Designing a minibinder against a Colwelliaceae transcriptional repressor

The binder covers a mostly helical surface of this Colwelliaceae transcriptional repressor, where exposed tyrosines, a proline and a methionine lie among charged side chains, with strands along one edge. All structures and binding effects here are computational predictions, with no experimental measurement behind them.

Target sequence: MNNWQTHIEQAEQSCRQSGERLTTKRKQVLAILLKADKAISAYELIELYSEQHQRTLAPMSAYRILDFLESVHLAHRLNTANKYVACAYIGCEHSHELPQFIVCQECQRVDELSACSSNLMALTDEIKQTGYQLSSPQIELTGVCQACLKLKQEQVTTTIEHRTQQQA

Starting binder, 78 residues: NKKKKKKEVYKEILKKMEELFEEFKKDGPSSKEWKDEFYRAMFKIVNNYEKNGGDSFFDDSFYADIDKKVLELLKELQ

Modelled complex:
């Protein structure tokens, strides 16, 4: 099938290499995260699971599965929203010490920034030079995506047109 | 022994859950965000005991018992 199914196969292989098992429930949860266009909460995950599999996922089971997926680097929890995203690098041996995310403030789209390792090294070196030991597990940024910027420009244009017509 | 430790750990977890539940009651259940915070807080309690202790009795059955208790607490608010 498509991209997310390939990622599930790669995740299963990655788990076996580390001595872990990607059970059926763990695969099902990861698939929900992979298919999501935005970060989702554990509560949203439980609702989606019930809809897709016609079975209830108990809350503690959901959190336990999400904790497992984080521990094997298949998912990330965004601290600013307490929501989860699938790792964009499933199936690649990445030794990225500091994953980087950007979240759209308008539509909540989440993108994981790829390894721009030279920029990341410069940032971590500057943090050390400033006298800090970085304790954050990841970098989380906020912004406005290009699609939302277009919508904002359309709203401004429409407002200006209404004001001009009224004044004339 | 293992059975005695399991009982003691379960009692400690329930006590912490009930104490934390009293804090959550003050805000009242109103939203999906409240429920997410509640479930996550309850999970953190159990997860702390599992990771710090490393005992094998933290299995699906143990978590099912915890889930039953969490649902009982939520019913008290309805």
């Amino acid at each position: 099938m498509n991209n997310w199914q390939t990622h599930i196969e790669q995740a299963e292989q990655s788990c076996r290499q580390s001595g872990e098992r990607l059970t059926t429930k763990r695969k099902q949860v990861l698939a929900i995260l992979l298919k999501a266009d935005k970060a989702i909460s554990a509560y949203e995950l439980i609702e989606l699971y019930s809809e897709q599999h016609q079975r209830t996922l108990a809350p503690m089971s959901a959190y336990r599965i999400l904790d497992f997926l984080e521990s094997v680097h298949l998912a990330h929890r965004l601290n600013t929203a307490n929501k989860y995203v699938a790792c964009a690098y499933i199936g690649c041996e990445h030794s990225h010490e500091l994953p980087q995310f950007i979240v759209c403030q308008e539509c909540q789209r989440v993108d994981e920034l790829s390894a721009c390792s030279s920029n990341l090294m410069a940032l971590t070196d500057e943090i050390k030079q400033t006298g800090y030991q970085l304790s954050s597990p990841q970098i989380e940024l906020t912004g406005v995506c290009q699609a939302c910027l277009k919508l904002k420009q359309e709203q401004v244009t429409t407002t200006i047109e209404h004001r001009t017509q009224q004044q004339a | 022994n293992k059975k005695k430790k399991k009982k003691e750990v379960y009692k400690e977890i329930l006590k912490k859950m009930e104490e934390l539940f009293e804090e959550f009651k003050k805000d009242g259940p109103s939203s999906k965000e409240w429920k997410d915070e509640f479930y996550r807080a309850m999970f953190k309690i159990v997860n702390n005991y599992e990771k710090n202790g490393g005992d094998s009795f933290f299995d699906d059955s143990f978590y099912a018992d915890i889930d039953k208790k969490v649902l009982e607490l939520l019913k008290e608010l309805q």

The binder's second helix runs across target Y43, P59, M60 and Y63, setting binder F43 against target M60, Y63, R64 and D67. Its third helix meets target M60 and R64. Each trial edits the best binder so far, called the working design, and is compared with it.

Trial 1 is D36→T/D59→L. Binder D36 hydrogen-bonds to target S41 and the Y43 backbone, while binder D59, in a loop, only grazes target R64. The predicted effect is strongly negative. No reliable complex emerges. Threonine may be a poor substitute for the hydrogen-bonding carboxylate, though the loop edit could also be responsible.

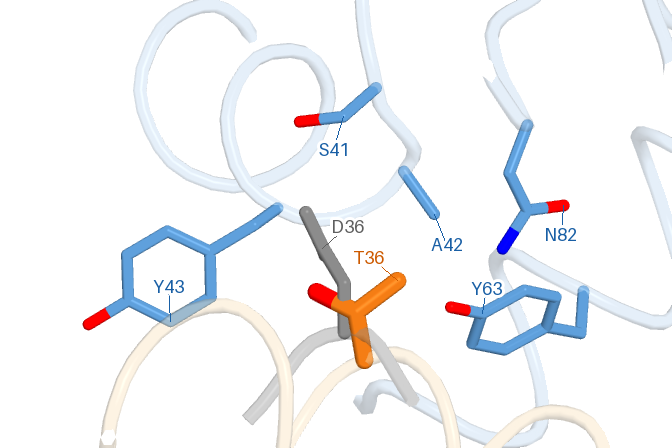
D36→T near target S41, Y43 and Y63, with the old side chain in gray, the new one in orange and target residues in blue. Throughout, dashed lines are the polar contacts of just the one model drawn; the text goes by what most predictions agree on, which may be fewer bonds.

Trial 2 tests K35→L/Y63→F. Binder K35 rests against target Y43, and binder Y63 against target M60 and R64. The pair is predicted to be neutral and is not kept. Leucine still meets Y43, and phenylalanine retains R64 but loses M60, suggesting that the tyrosine hydroxyl is dispensable.

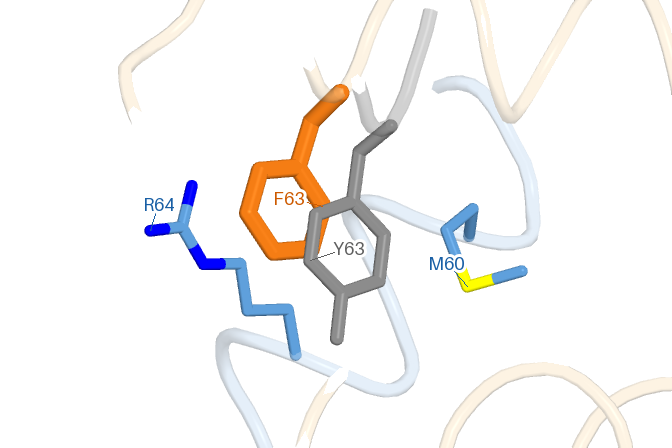
Y63→F beside target M60 and R64.

Trial 3 makes K32→R/D36→E. Binder K32 touches target Y43 and forms a salt bridge with target E47, next to the hydrogen bonds from binder D36. This is predicted to be beneficial and becomes the working design. Arginine keeps the salt bridge, and glutamate keeps the S41 bond but not the one to the Y43 backbone. Binder R40 now also lies against target R77. Longer side chains with the same charges may span the gap more comfortably, but neither edit can be credited alone.

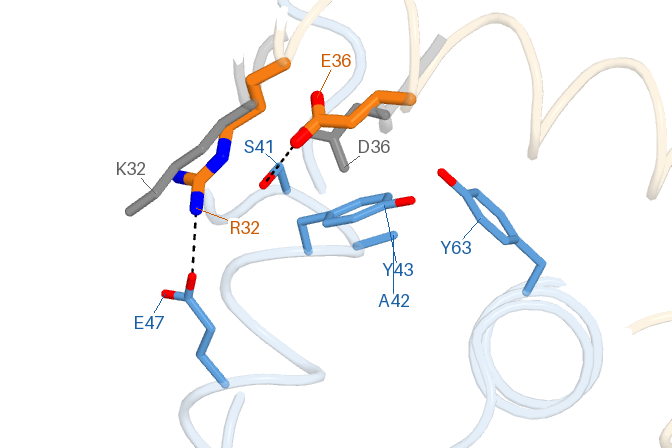
K32→R/D36→E with target S41, Y43, E47 and Y63.

Trial 4 is Y63→A, at a binder ring that now leans on target R64. The edit is predicted to be strongly deleterious, and the binder's placement becomes uncertain. Since phenylalanine was tolerated, the likely loss is the ring itself, which offers a broad face to the arginine.

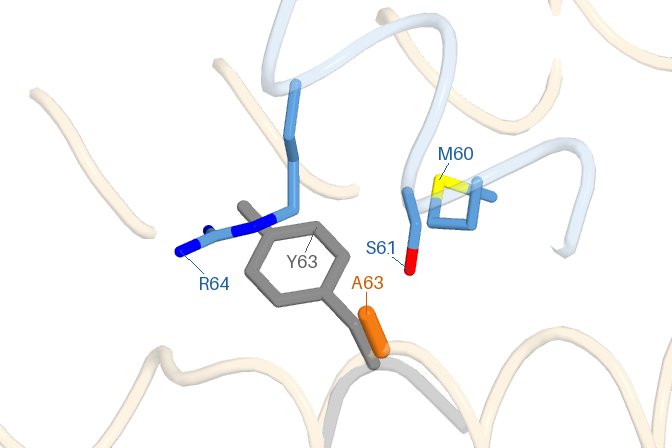
Y63→A near target M60, S61 and R64.

Trial 5 combines N47→L/K51→R. Binder N47 brushes target D67, and binder K51 forms a salt bridge with it. The predicted effect is negative. Both interactions persist with the new side chains, so the contacts do not explain the decline.

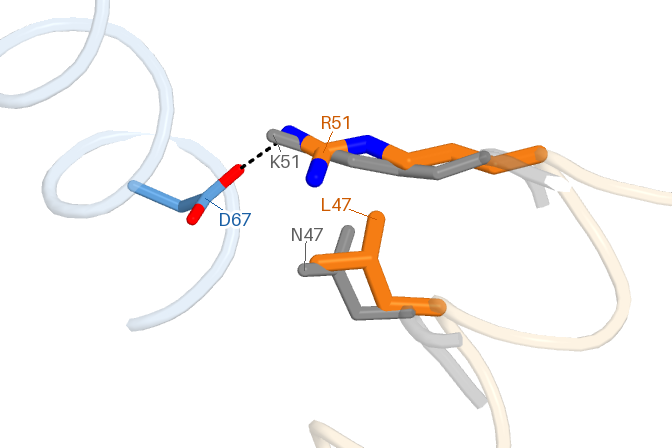
N47→L/K51→R beside target D67.

Trial 6 tries R40→V/M42→R. Binder R40 lies against target Y63 and R77, close to the latter's like charge, and binder M42 just reaches target M60. Together the edits are predicted to be strongly deleterious. The model finds no dependable binding mode. Valine may cover too little surface, and arginine may bring charge into a nonpolar setting.

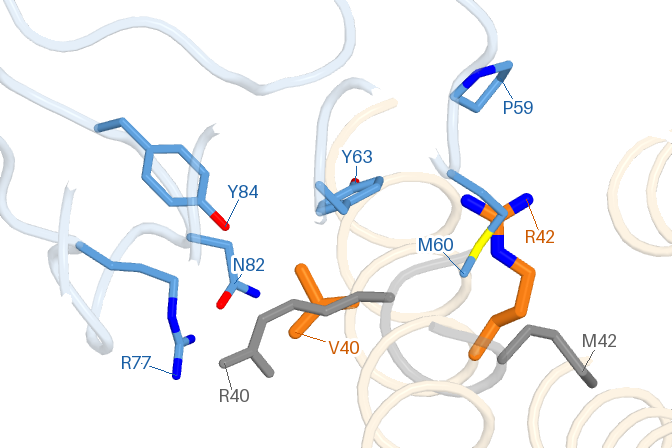
R40→V/M42→R near target M60, Y63 and R77.

Trial 7 is R40→S/D67→N. Alongside the same arginine, it changes binder D67, which touches target M60 and hydrogen-bonds to its backbone. Here the predicted effect is negative. Asparagine preserves those interactions and adds target A58, while serine keeps target Y63 but loses R77. Either reduced coverage at position 40 or the missing charge at 67 could account for this.

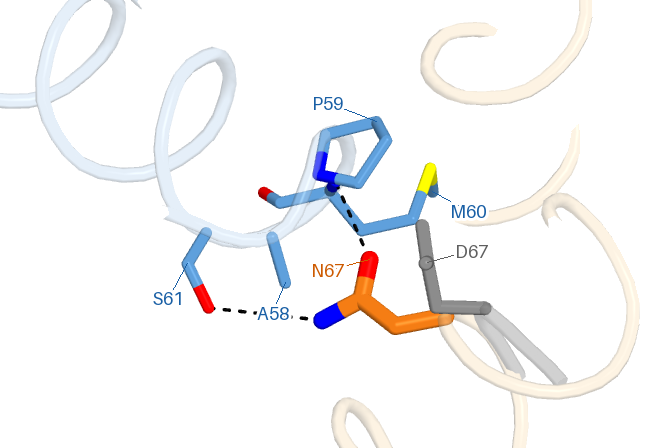
D67→N beside target A58, P59 and M60.

Trial 8 makes E37→M/D67→W. Binder E37 has only a glancing contact with target N82, whereas binder D67 bonds to the target M60 backbone. The predicted effect is strongly negative, leaving no trustworthy pose. Tryptophan cannot accept that hydrogen bond and may crowd the site, although the methionine's share is unknown.

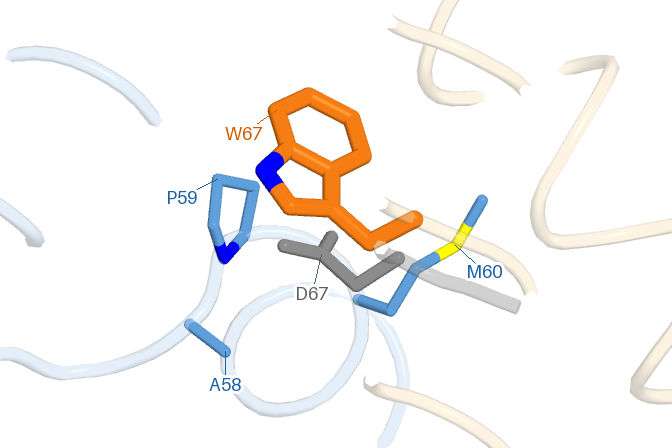
D67→W near target A58, P59 and M60.

Trial 9 tests E36→L/F58→M. Binder E36 hydrogen-bonds to target S41 and rests on Y43, and the backbone of binder F58 bonds to target R64. This combination is predicted to be strongly deleterious. Methionine keeps the backbone bond, and leucine still meets Y43 but cannot bond to S41. Binder Y39 also loses target Y43, and binder I66 loses target M60. As in trial 1, removing the carboxylate at 36 is a plausible cause, but it is not isolated.

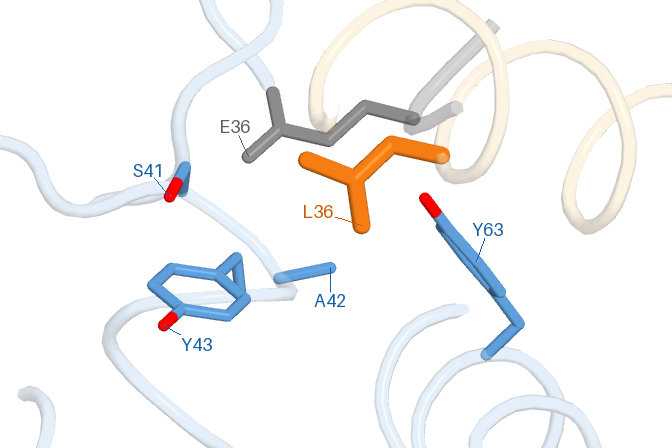
E36→L with target S41, Y43 and Y63.

Trial 10 is D60→S/D67→T. Binder D60 forms a salt bridge with target R64, and binder D67 engages the target M60 backbone. The predicted effect is strongly negative. The complex is too uncertain to read, but serine cannot form a salt bridge and threonine has a shorter polar reach, so both attachments of the third helix may suffer.

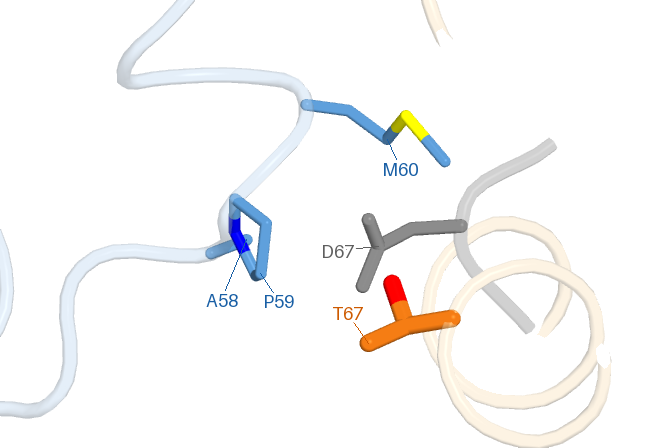
D67→T near target A58, P59 and M60.

Trial 11 makes the single edit E37→R, at the binder residue that skims target N82. It is predicted to be deleterious. Arginine finds no lasting partner on the target, although binder V46 gains contact with target M60. The contacts explain little, but extra positive charge near binder R40 and target R77 may be unfavorable.

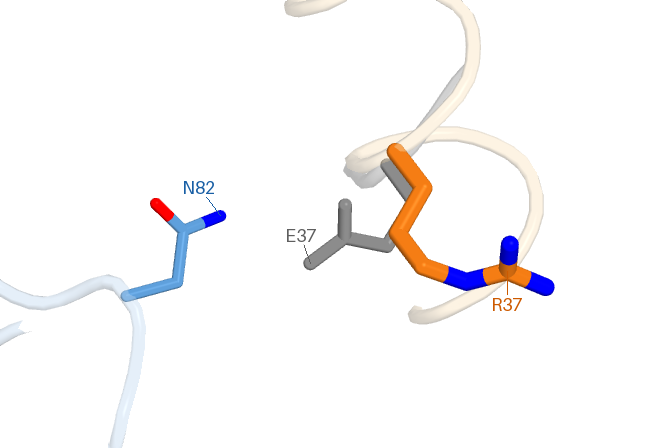
E37→R near target N82.

Trial 12 pairs E37→N/R40→V, changing the binder residues that face target N82 and target Y63 and R77, respectively. The predicted effect is negative. Asparagine makes no persistent contact, and valine keeps Y63 but misses R77, again suggesting that 40 needs reach. Valine is compatible with a modelled complex here, so M42→R probably contributed to the larger drop in trial 6.

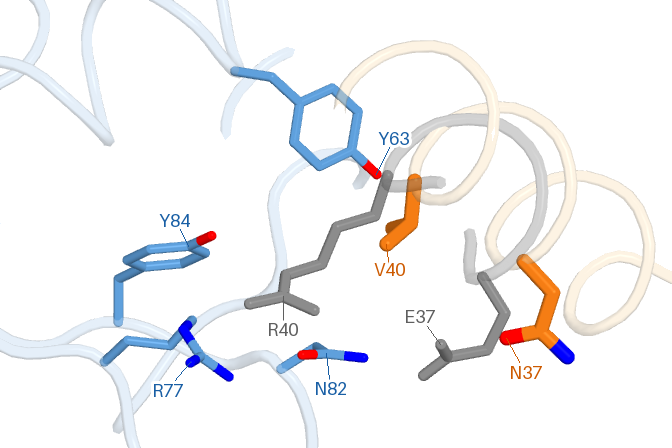
E37→N/R40→V with target Y63, R77 and N82.

Trial 13 tries M42→W/N47→H. Binder M42 and N47 lie at the margins of target M60 and D67, respectively. The edits are predicted to be strongly deleterious, and no credible arrangement results. Such light contacts do not explain the size of the effect, though the larger rings might disturb the binder's own packing.

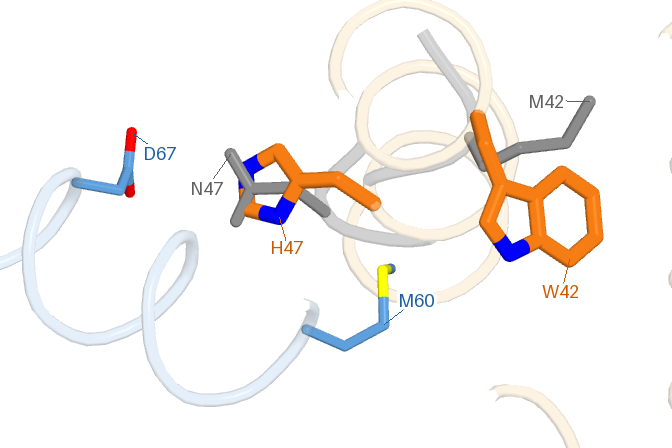
M42→W/N47→H near target M60 and D67.

Trial 14 is R40→Y, replacing the binder arginine that lies against target Y63 and R77. The predicted effect is positive, and the edit enters the working design. Tyrosine keeps both contacts without a positive charge beside R77. Serine and valine also removed that charge but fell short of R77, so the advantage probably comes from neutrality combined with size. It comes despite the loss of binder backbone bonds from E36 to target Y63 and from F58 to target R64, and of binder I66's contact with target M60.

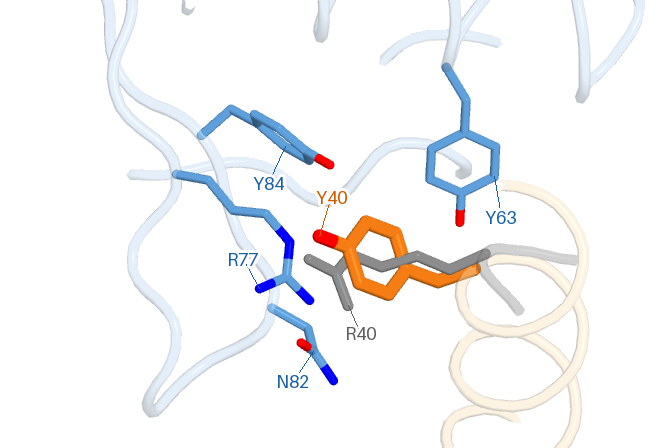
R40→Y with target Y63, R77, N82 and Y84.

Trial 15 makes Y39→H/Y63→W. Binder Y39 sits against target P59, M60 and Y63, and binder Y63 against target M60 and R64. The pair is predicted to be beneficial and is carried forward. Histidine retains the old contacts and adds packing and a hydrogen bond with target Y43, while tryptophan still covers M60 and R64. Binder R32 gains target Y43 and binder D67 gains target P59, though binder E50 loses its salt bridge to target R64. The new hydrogen bond, the broader ring or both may be responsible.

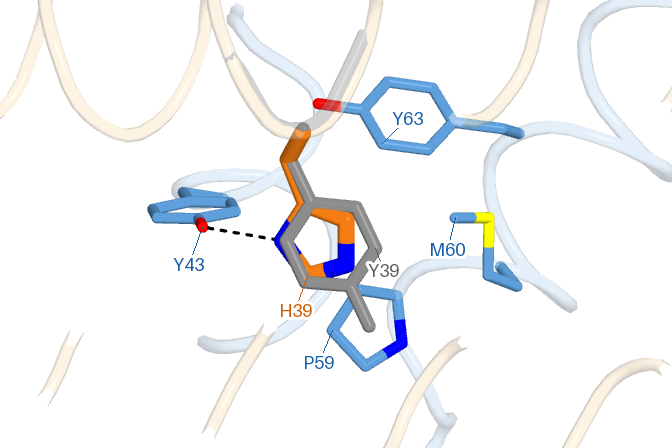
Y39→H with target Y43, P59, M60 and Y63.

The best design overall carries K32→R/D36→E/Y39→H/R40→Y/Y63→W. Its interface is modelled with confidence, and its predicted binding is far better than that of the starting binder.

Final sequence: NKKKKKKEVYKEILKKMEELFEEFKKDGPSSREWKEEFHYAMFKIVNNYEKNGGDSFFDDSFWADIDKKVLELLKELQ

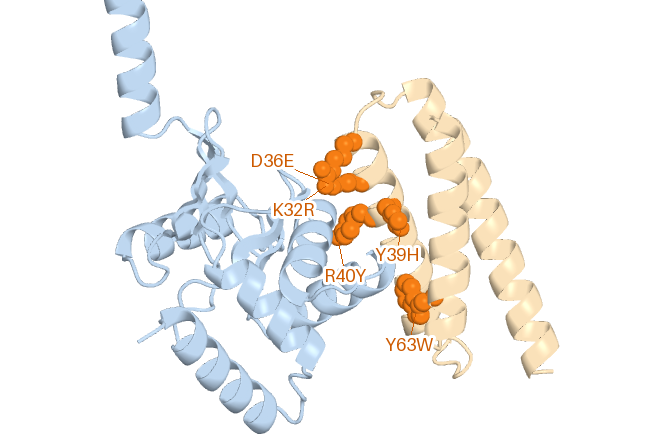
The final complex, with the target in pale blue, the binder in pale orange and side chains that differ from the start as orange spheres.

The predictions favor an aromatic center over target P59, M60, Y63 and R64. Binder position 63 needs a ring against target R64, and 40 does best with a large, neutral tyrosine reaching target Y63 and R77. Histidine at binder 39 adds a hydrogen bond to target Y43. Binder F43 sits centrally, though it is never varied.

Around that center, the predictions favor matched polar partners: a positive side chain at binder 32 for target E47, a carboxylate at 36 for target S41, and aspartates at 60 and 67 for target R64 and the M60 backbone. These preferences rest on paired edits and are less certain. They argue against small residues at binder 40 or 63, against stripping those carboxylates, against arginine at 37 and, more tentatively, against charge or added bulk at 42.